# Antibody Fv design against ribosomal protein uL22

The target is large ribosomal subunit protein uL22 from the Microgenomates group.

Target sequence: MDIIARARSIRISPRKVRLVADGIRNLPLDKALNVLNMTQKRGASVLNAVFKSAIGNAVNNSKKSLDSLKIKGIEVWDGPAIKKFHPSTRGRVHPYKKRSSHIKIILTDDHPSTSSGEKLMKGAERGTKS

Starting Fv, with VH and VL each numbered sequentially: VH: EVQLQESGPSLVKPSQTLSLTCSVTGDSHDVFLWSWIRKFPGNKLEYMGYIDSEGGTYYHPSLKSRISITRDTSKNQYYLQLNSVTTEDTATYYCASDPIDVWGAGTTVTVSS VL: DIVLTQSPATLSVTPGDSVSLSCRASQSSYKELHWYQQKSHESPRLLIKYSNKSVSGIPSRFSGSGSGTDFTLSINSVETEDFGMYFCQQDLLLPYTFGGGTKLEIK

Structure prediction before any mutation:
């Protein structure tokens, strides 16, 4: 069963978030958190927070074991670009874009590389794992 | 830089509802969680709950029947409501942000008849 | 719930001493353990995050170590401004929890 946590319209560019996500999406959960913790980027701090929410959903709400959790996916999409001006009585008008990201973290306790009769019966999902 | 300040009554009678406001100023655009924490006399800290950027909430199990955390994004304010208070709810209440790790100055609330 | 047990409860030191404060978790917190300082009449101040990661603006005499269940905050050459309360906090599993604190006081 998949466990999801989302963050929408977080004011960090999707490119920056994807760079961090690409470095961790294939790691065991504890190692992924360790890489995030060592990374000096705003995207890593936000991803850590969304991971904590996903862990809470899995362990507290769905009663899963922390040690059984694996990263199934990290999805990063473009959110709205928010155009801002900070007009100042002194200053130049600064047109700037604040890019935003939609982030979705998917955890699972399933073992996608492990076959069973039930998985075989539902074989339509074979290409979407790992 | 994000700044947080709690406000609300300093004295509440037992059985009443405690209502606190966290006012946020500065650049808070990449904060994901807004948390409430309280510190009891005797230096015990309790994480009360949070509201996330999606409006999703978490409440400590011991408070779940009495607590509500809400927000007004247009005012950039976050609210704590704790119903049916007792003298055991006497504490200093803080709001805090994550991942930015900024805490408010705290507001002390005494529950006394 | 992850229970965080801090020891000692009180540590009396002379400025210039080097000290270590212990935080033990009832189950693994990975490296999702943070250290806070709280002086009288102030809000908590983050000193170390993720067990051993330094925080901008915090003096280098503060350092952290540990993973899993055993964590240590070290203060090399304590200064008079350092006395106060020290708390560990974990944010791996809800409810997030704090340790009971260690009071660092001048001897």

All structures and binding effects here are computed estimates that still need experimental confirmation.

## Round 1: VH F32V

With VH F32V, predicted association with the target is favored over the starting design. The phenylalanine in CDR-H1 lies against target Ala7, Ala49, Val50 and Ser53, whereas valine meets Val46, Ala49 and Val50. A compact hydrophobic side chain probably fits this helical patch better, although hydrogen bonds also shift elsewhere. This variant becomes the working design.

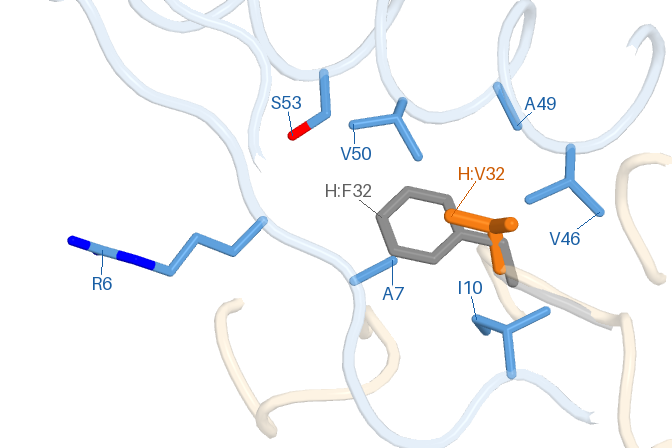
VH F32V near target Val46, Ala49 and Val50, with the old side chain gray, the new one orange and target residues blue. Only one of the repeated predictions is pictured each time, with dashes for its possible hydrogen bonds; some don't hold up in repeat predictions, and the text doesn't count them.

## Round 2: VL L93S+L94E

With VL L93S+L94E, predicted affinity drops sharply. In the working design, these CDR-L3 leucines cover target Val59 and Leu66 (VL Leu93) and Gly56 and Asn60 (VL Leu94). The variant cannot be placed reliably on the target. Lost hydrophobic contact is a plausible cause, but neither mutation can be singled out. Both leucines stay.

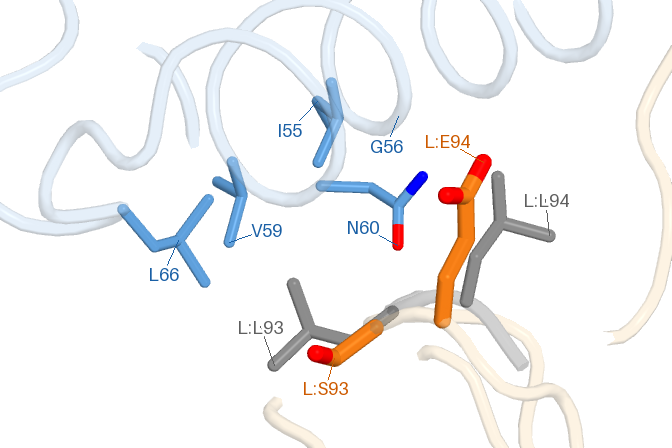
VL L93S+L94E overlaid on the earlier pose, near target Gly56, Val59, Asn60 and Leu66.

## Round 3: VL L92Y

According to the model, VL L92Y likely diminishes binding greatly. VL Leu92, also in CDR-L3, rests against target Leu66, and the tyrosine variant has no dependable binding pose. The rigid, polar-tipped ring may suit this spot poorly. It is not kept.

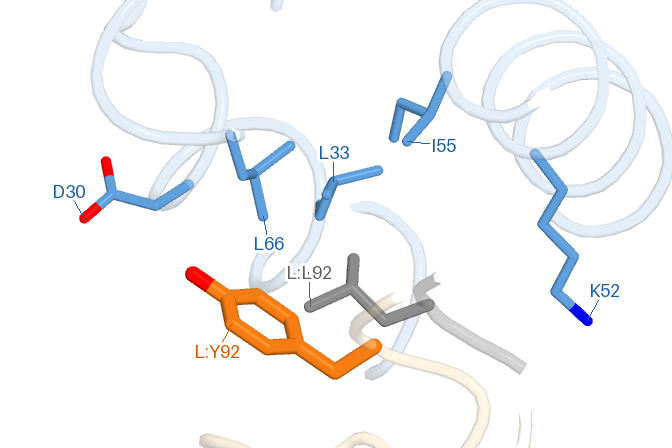
VL L92Y near target Leu33, Ile55 and Leu66.

## Round 4: VL L94A

For the binder carrying VL L94A, predicted association is strongly disfavored relative to the working design. Leucine spans target Gly56 and Asn60, while alanine only grazes Asn60. Glycine leaves the helix surface open, and a methyl group is probably too short to cover it. New contacts from VH Leu33 and VL Tyr96 to target Lys52 do not compensate, so leucine stays.

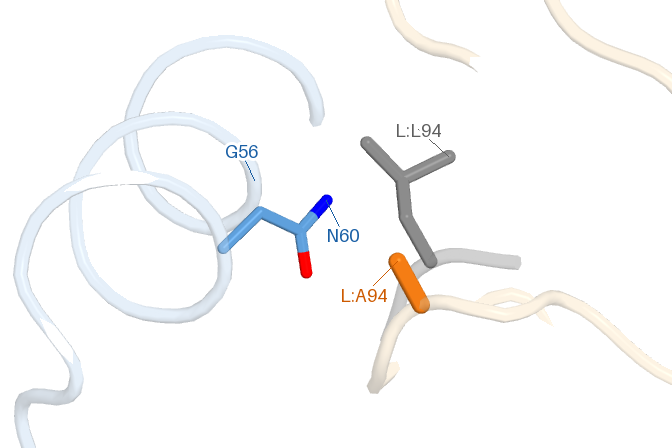
VL L94A beside target Gly56 and Asn60.

## Round 5: VL E32Q+K53Q

With VL E32Q+K53Q, affinity will probably increase. In CDR-L1, VL Gln32 keeps the glutamate's hydrogen bond to target Asn37 but gives up its bond to Asn48 and its salt bridge to Lys52. In CDR-L2, VL Gln53 lies against target Asn37 and Met38, where lysine bonded to the Asn37 backbone. VH Leu33 also gains contact with target Lys52.

Neutral amides may be easier to bury here than charges, though the credit cannot be divided between the mutations. Both enter the working design.

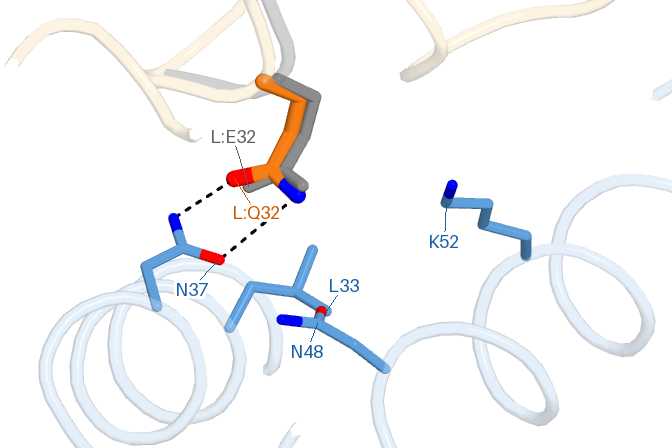
VL E32Q near target Asn37, Asn48 and Lys52.

## Round 6: VH D30S

The model suggests that VH D30S has little effect on binding. In CDR-H1, a salt bridge to target Arg42 becomes a hydrogen bond, and VH Val32 loses touch with target Val46. A neutral polar partner seems enough for this arginine. The working design keeps aspartate.

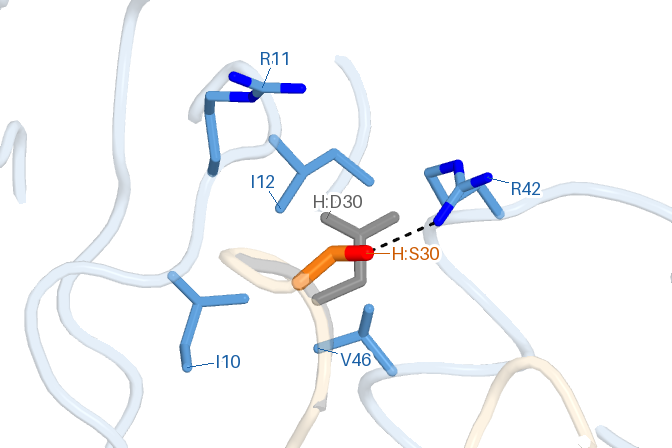
VH D30S near target Arg11, Ile12 and Arg42.

## Round 7: VH V32K

For the binder carrying VH V32K, computed association is far less favorable than for the working design. Lysine finds no stable contact in place of valine's hold on target Val46, Ala49 and Val50, and the backbone hydrogen bond between VH His29 and target Arg11 disappears. This nonpolar patch presumably accommodates a long, charged side chain poorly. Valine remains.

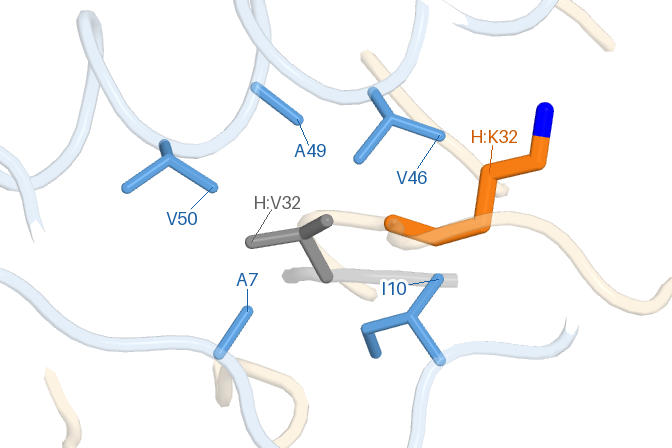
VH V32K near target Val46, Ala49 and Val50.

## Round 8: VL L94N

With VL L94N, affinity will probably decrease. Leucine's packing against target Gly56 and Asn60 gives way to a backbone hydrogen bond with Asn60, and VH His29 loses a hydrogen bond to target Arg11. As with alanine, missing nonpolar coverage may explain the cost, which is smaller here. The mutation is dropped.

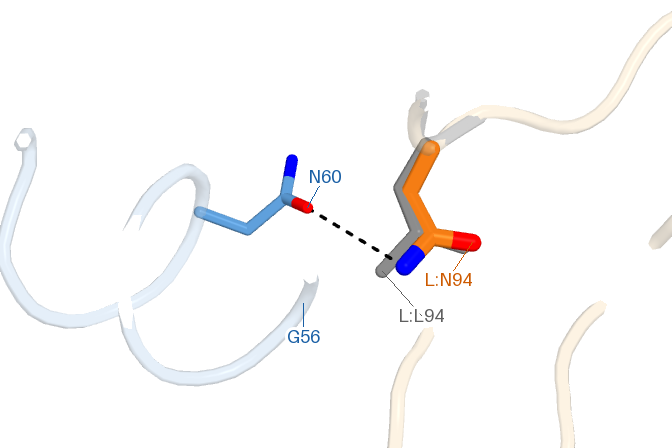
VL L94N beside target Gly56 and Asn60.

## Round 9: VL L92F

In the model, VL L92F weakens binding substantially. Phenylalanine still reaches target Leu66, but VL Tyr30 loses target Leu33, and VL Gln53 trades its packing against target Asn37 and Met38 for a hydrogen bond to the Asn37 backbone. A ring appears to disturb its neighbors even without tyrosine's hydroxyl. Leucine is retained.

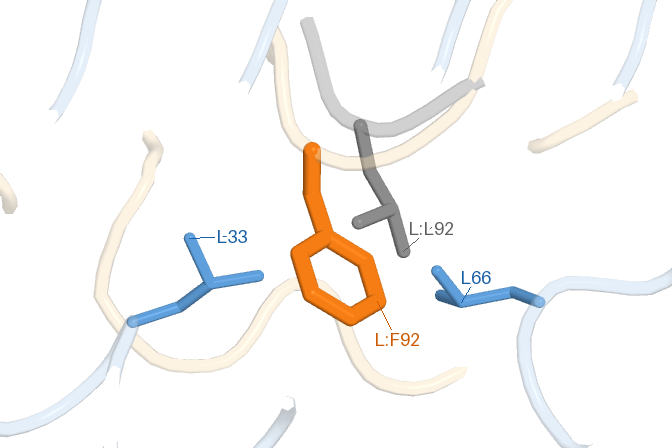
VL L92F near target Leu33 and Leu66.

## Round 10: VH H29N

For the binder carrying VH H29N, predicted association is on par with the working design. Asparagine in this CDR-H1 position preserves the backbone-to-backbone hydrogen bond and the packing with target Arg11, but lacks histidine's additional hydrogen bond. That extra bond apparently contributes little. Histidine stays.

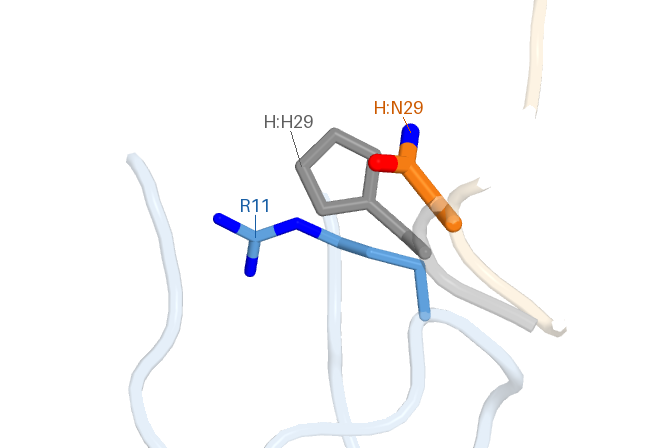
VH H29N beside target Arg11.

## Round 11: VL K31R+L92V

With VL K31R+L92V, affinity is expected to fall steeply. In CDR-L1, arginine rests against target Asn34 and hydrogen-bonds to it, where lysine only brushed Asn34 and Asn37. Valine, however, scarcely reaches target Ile55 and Leu66. Contacts from VH Leu33 to target Lys52 and from VL Leu94 to target Asn60 also vanish. Valine may be too short, but its effect is not isolated. Neither mutation is kept.

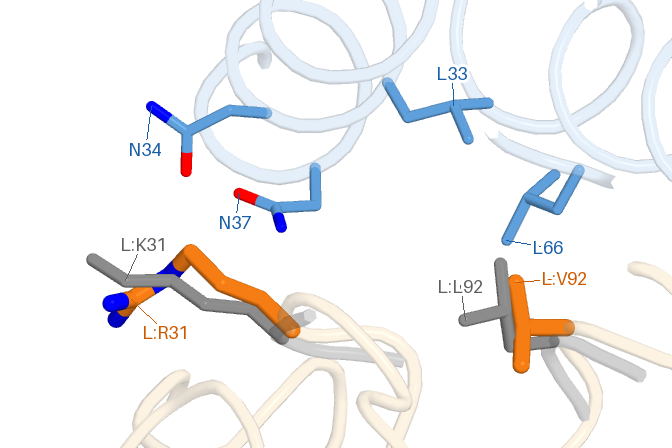
VL K31R+L92V near target Asn34, Asn37 and Leu66.

## Round 12: VL L92I

The model indicates that VL L92I likely diminishes binding. Isoleucine maintains the contact with target Leu66. VL Tyr30 gains a hydrogen bond to target Asp67, while VL Gln53 loses contact with target Asn37. These changes do not clearly explain the result, though branching closer to the backbone may alter the fit. The working design is unchanged.

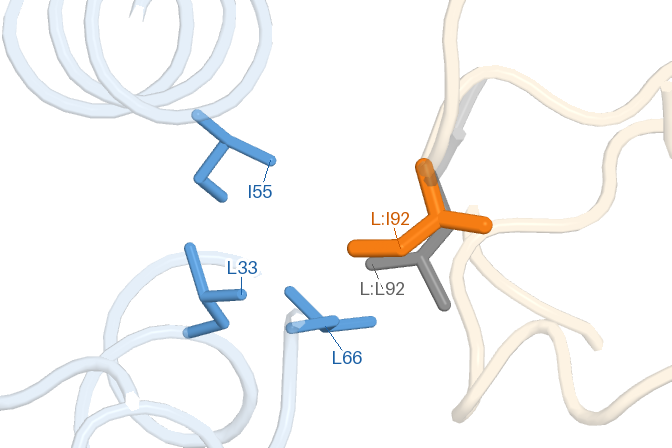
VL L92I near target Leu33, Ile55 and Leu66.

## Round 13: VH P99L + VL L94A

For the binder carrying VH P99L + VL L94A, predicted association is heavily disfavored relative to the working design. The CDR-H3 proline sits against target Ser45 and Val46, but leucine makes no lasting contact. VL Ala94 offers only a backbone hydrogen bond to target Asn60, and the salt bridge from VH Asp98 to target Lys52 is lost. Proline may help shape the loop, but VL L94A was already very costly alone, leaving the effect of VH P99L uncertain. Both are discarded.

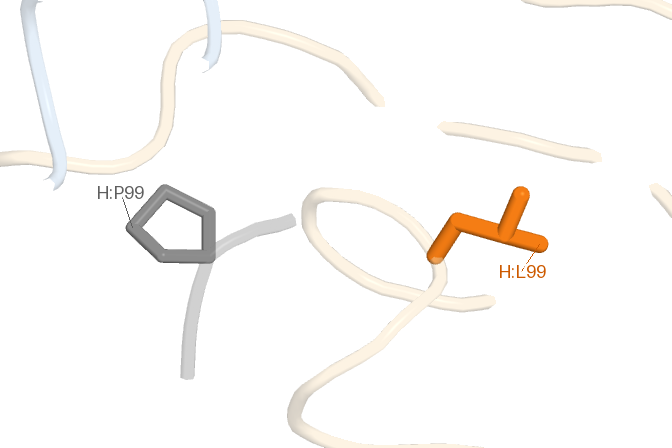
VH P99L with the old binder overlaid on the new pose, and no target residue close enough to draw.

## Round 14: VL L92M

With VL L92M, affinity will probably decrease by a wide margin. Methionine keeps leucine's contact with target Leu66 and adds Leu33, yet VH Leu33, VL Gln53 and VL Leu94 lose their packing against target Lys52, Asn37 and Asn60, respectively. Together with the other substitutions here, this suggests that leucine's shape matters beyond its hydrophobicity. It stays in place.

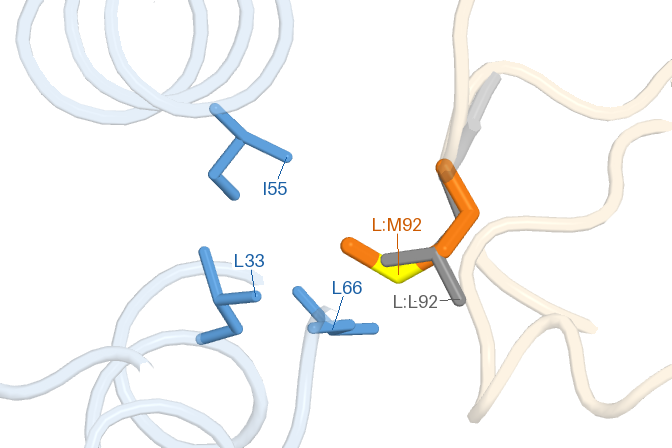
VL L92M near target Leu33, Ile55 and Leu66.

## Final design

The best design comes from round 5 and combines VH F32V with VL E32Q+K53Q. It is predicted to bind far better than the starting Fv, with a confidently modelled interface.

Final sequences: VH: EVQLQESGPSLVKPSQTLSLTCSVTGDSHDVVLWSWIRKFPGNKLEYMGYIDSEGGTYYHPSLKSRISITRDTSKNQYYLQLNSVTTEDTATYYCASDPIDVWGAGTTVTVSS VL: DIVLTQSPATLSVTPGDSVSLSCRASQSSYKQLHWYQQKSHESPRLLIKYSNQSVSGIPSRFSGSGSGTDFTLSINSVETEDFGMYFCQQDLLLPYTFGGGTKLEIK

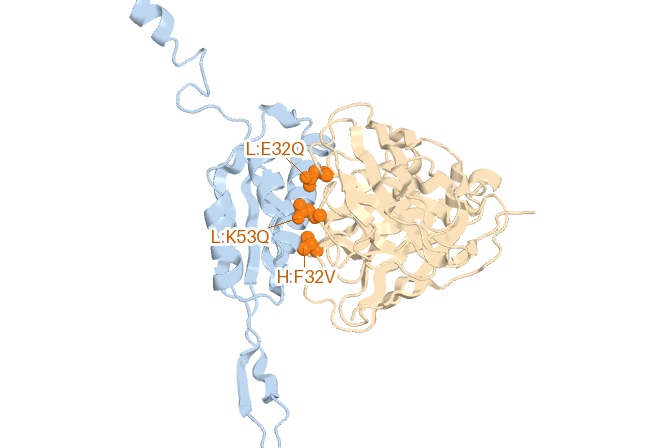
The final complex, with the target pale blue, the binder pale orange and the side chains that differ from the start as orange spheres.

## What the target wants

The predictions favor well-fitted aliphatic side chains against the target's helices: valine at VH 32 for Val46, Ala49 and Val50, and leucines at VL 92 to 94 for Gly56, Val59, Asn60 and Leu66. VL 92 looks especially selective, and VL 93 was never changed alone.

Around target Asn37 and Met38, the glutamine pair at VL 32 and 53 is preferred over the original charges. The final model also has salt bridges from VH Asp98 and VL Asp91 to target Lys52, and from VH Glu54 to target Arg8, though these positions were not varied. Facing target Arg11 and Arg42, VH 29 tolerates asparagine and VH 30 tolerates serine.

The predictions argue against phenylalanine and especially lysine at VH 32, aromatic or differently shaped hydrophobic residues at VL 92, and short or polar side chains at VL 94.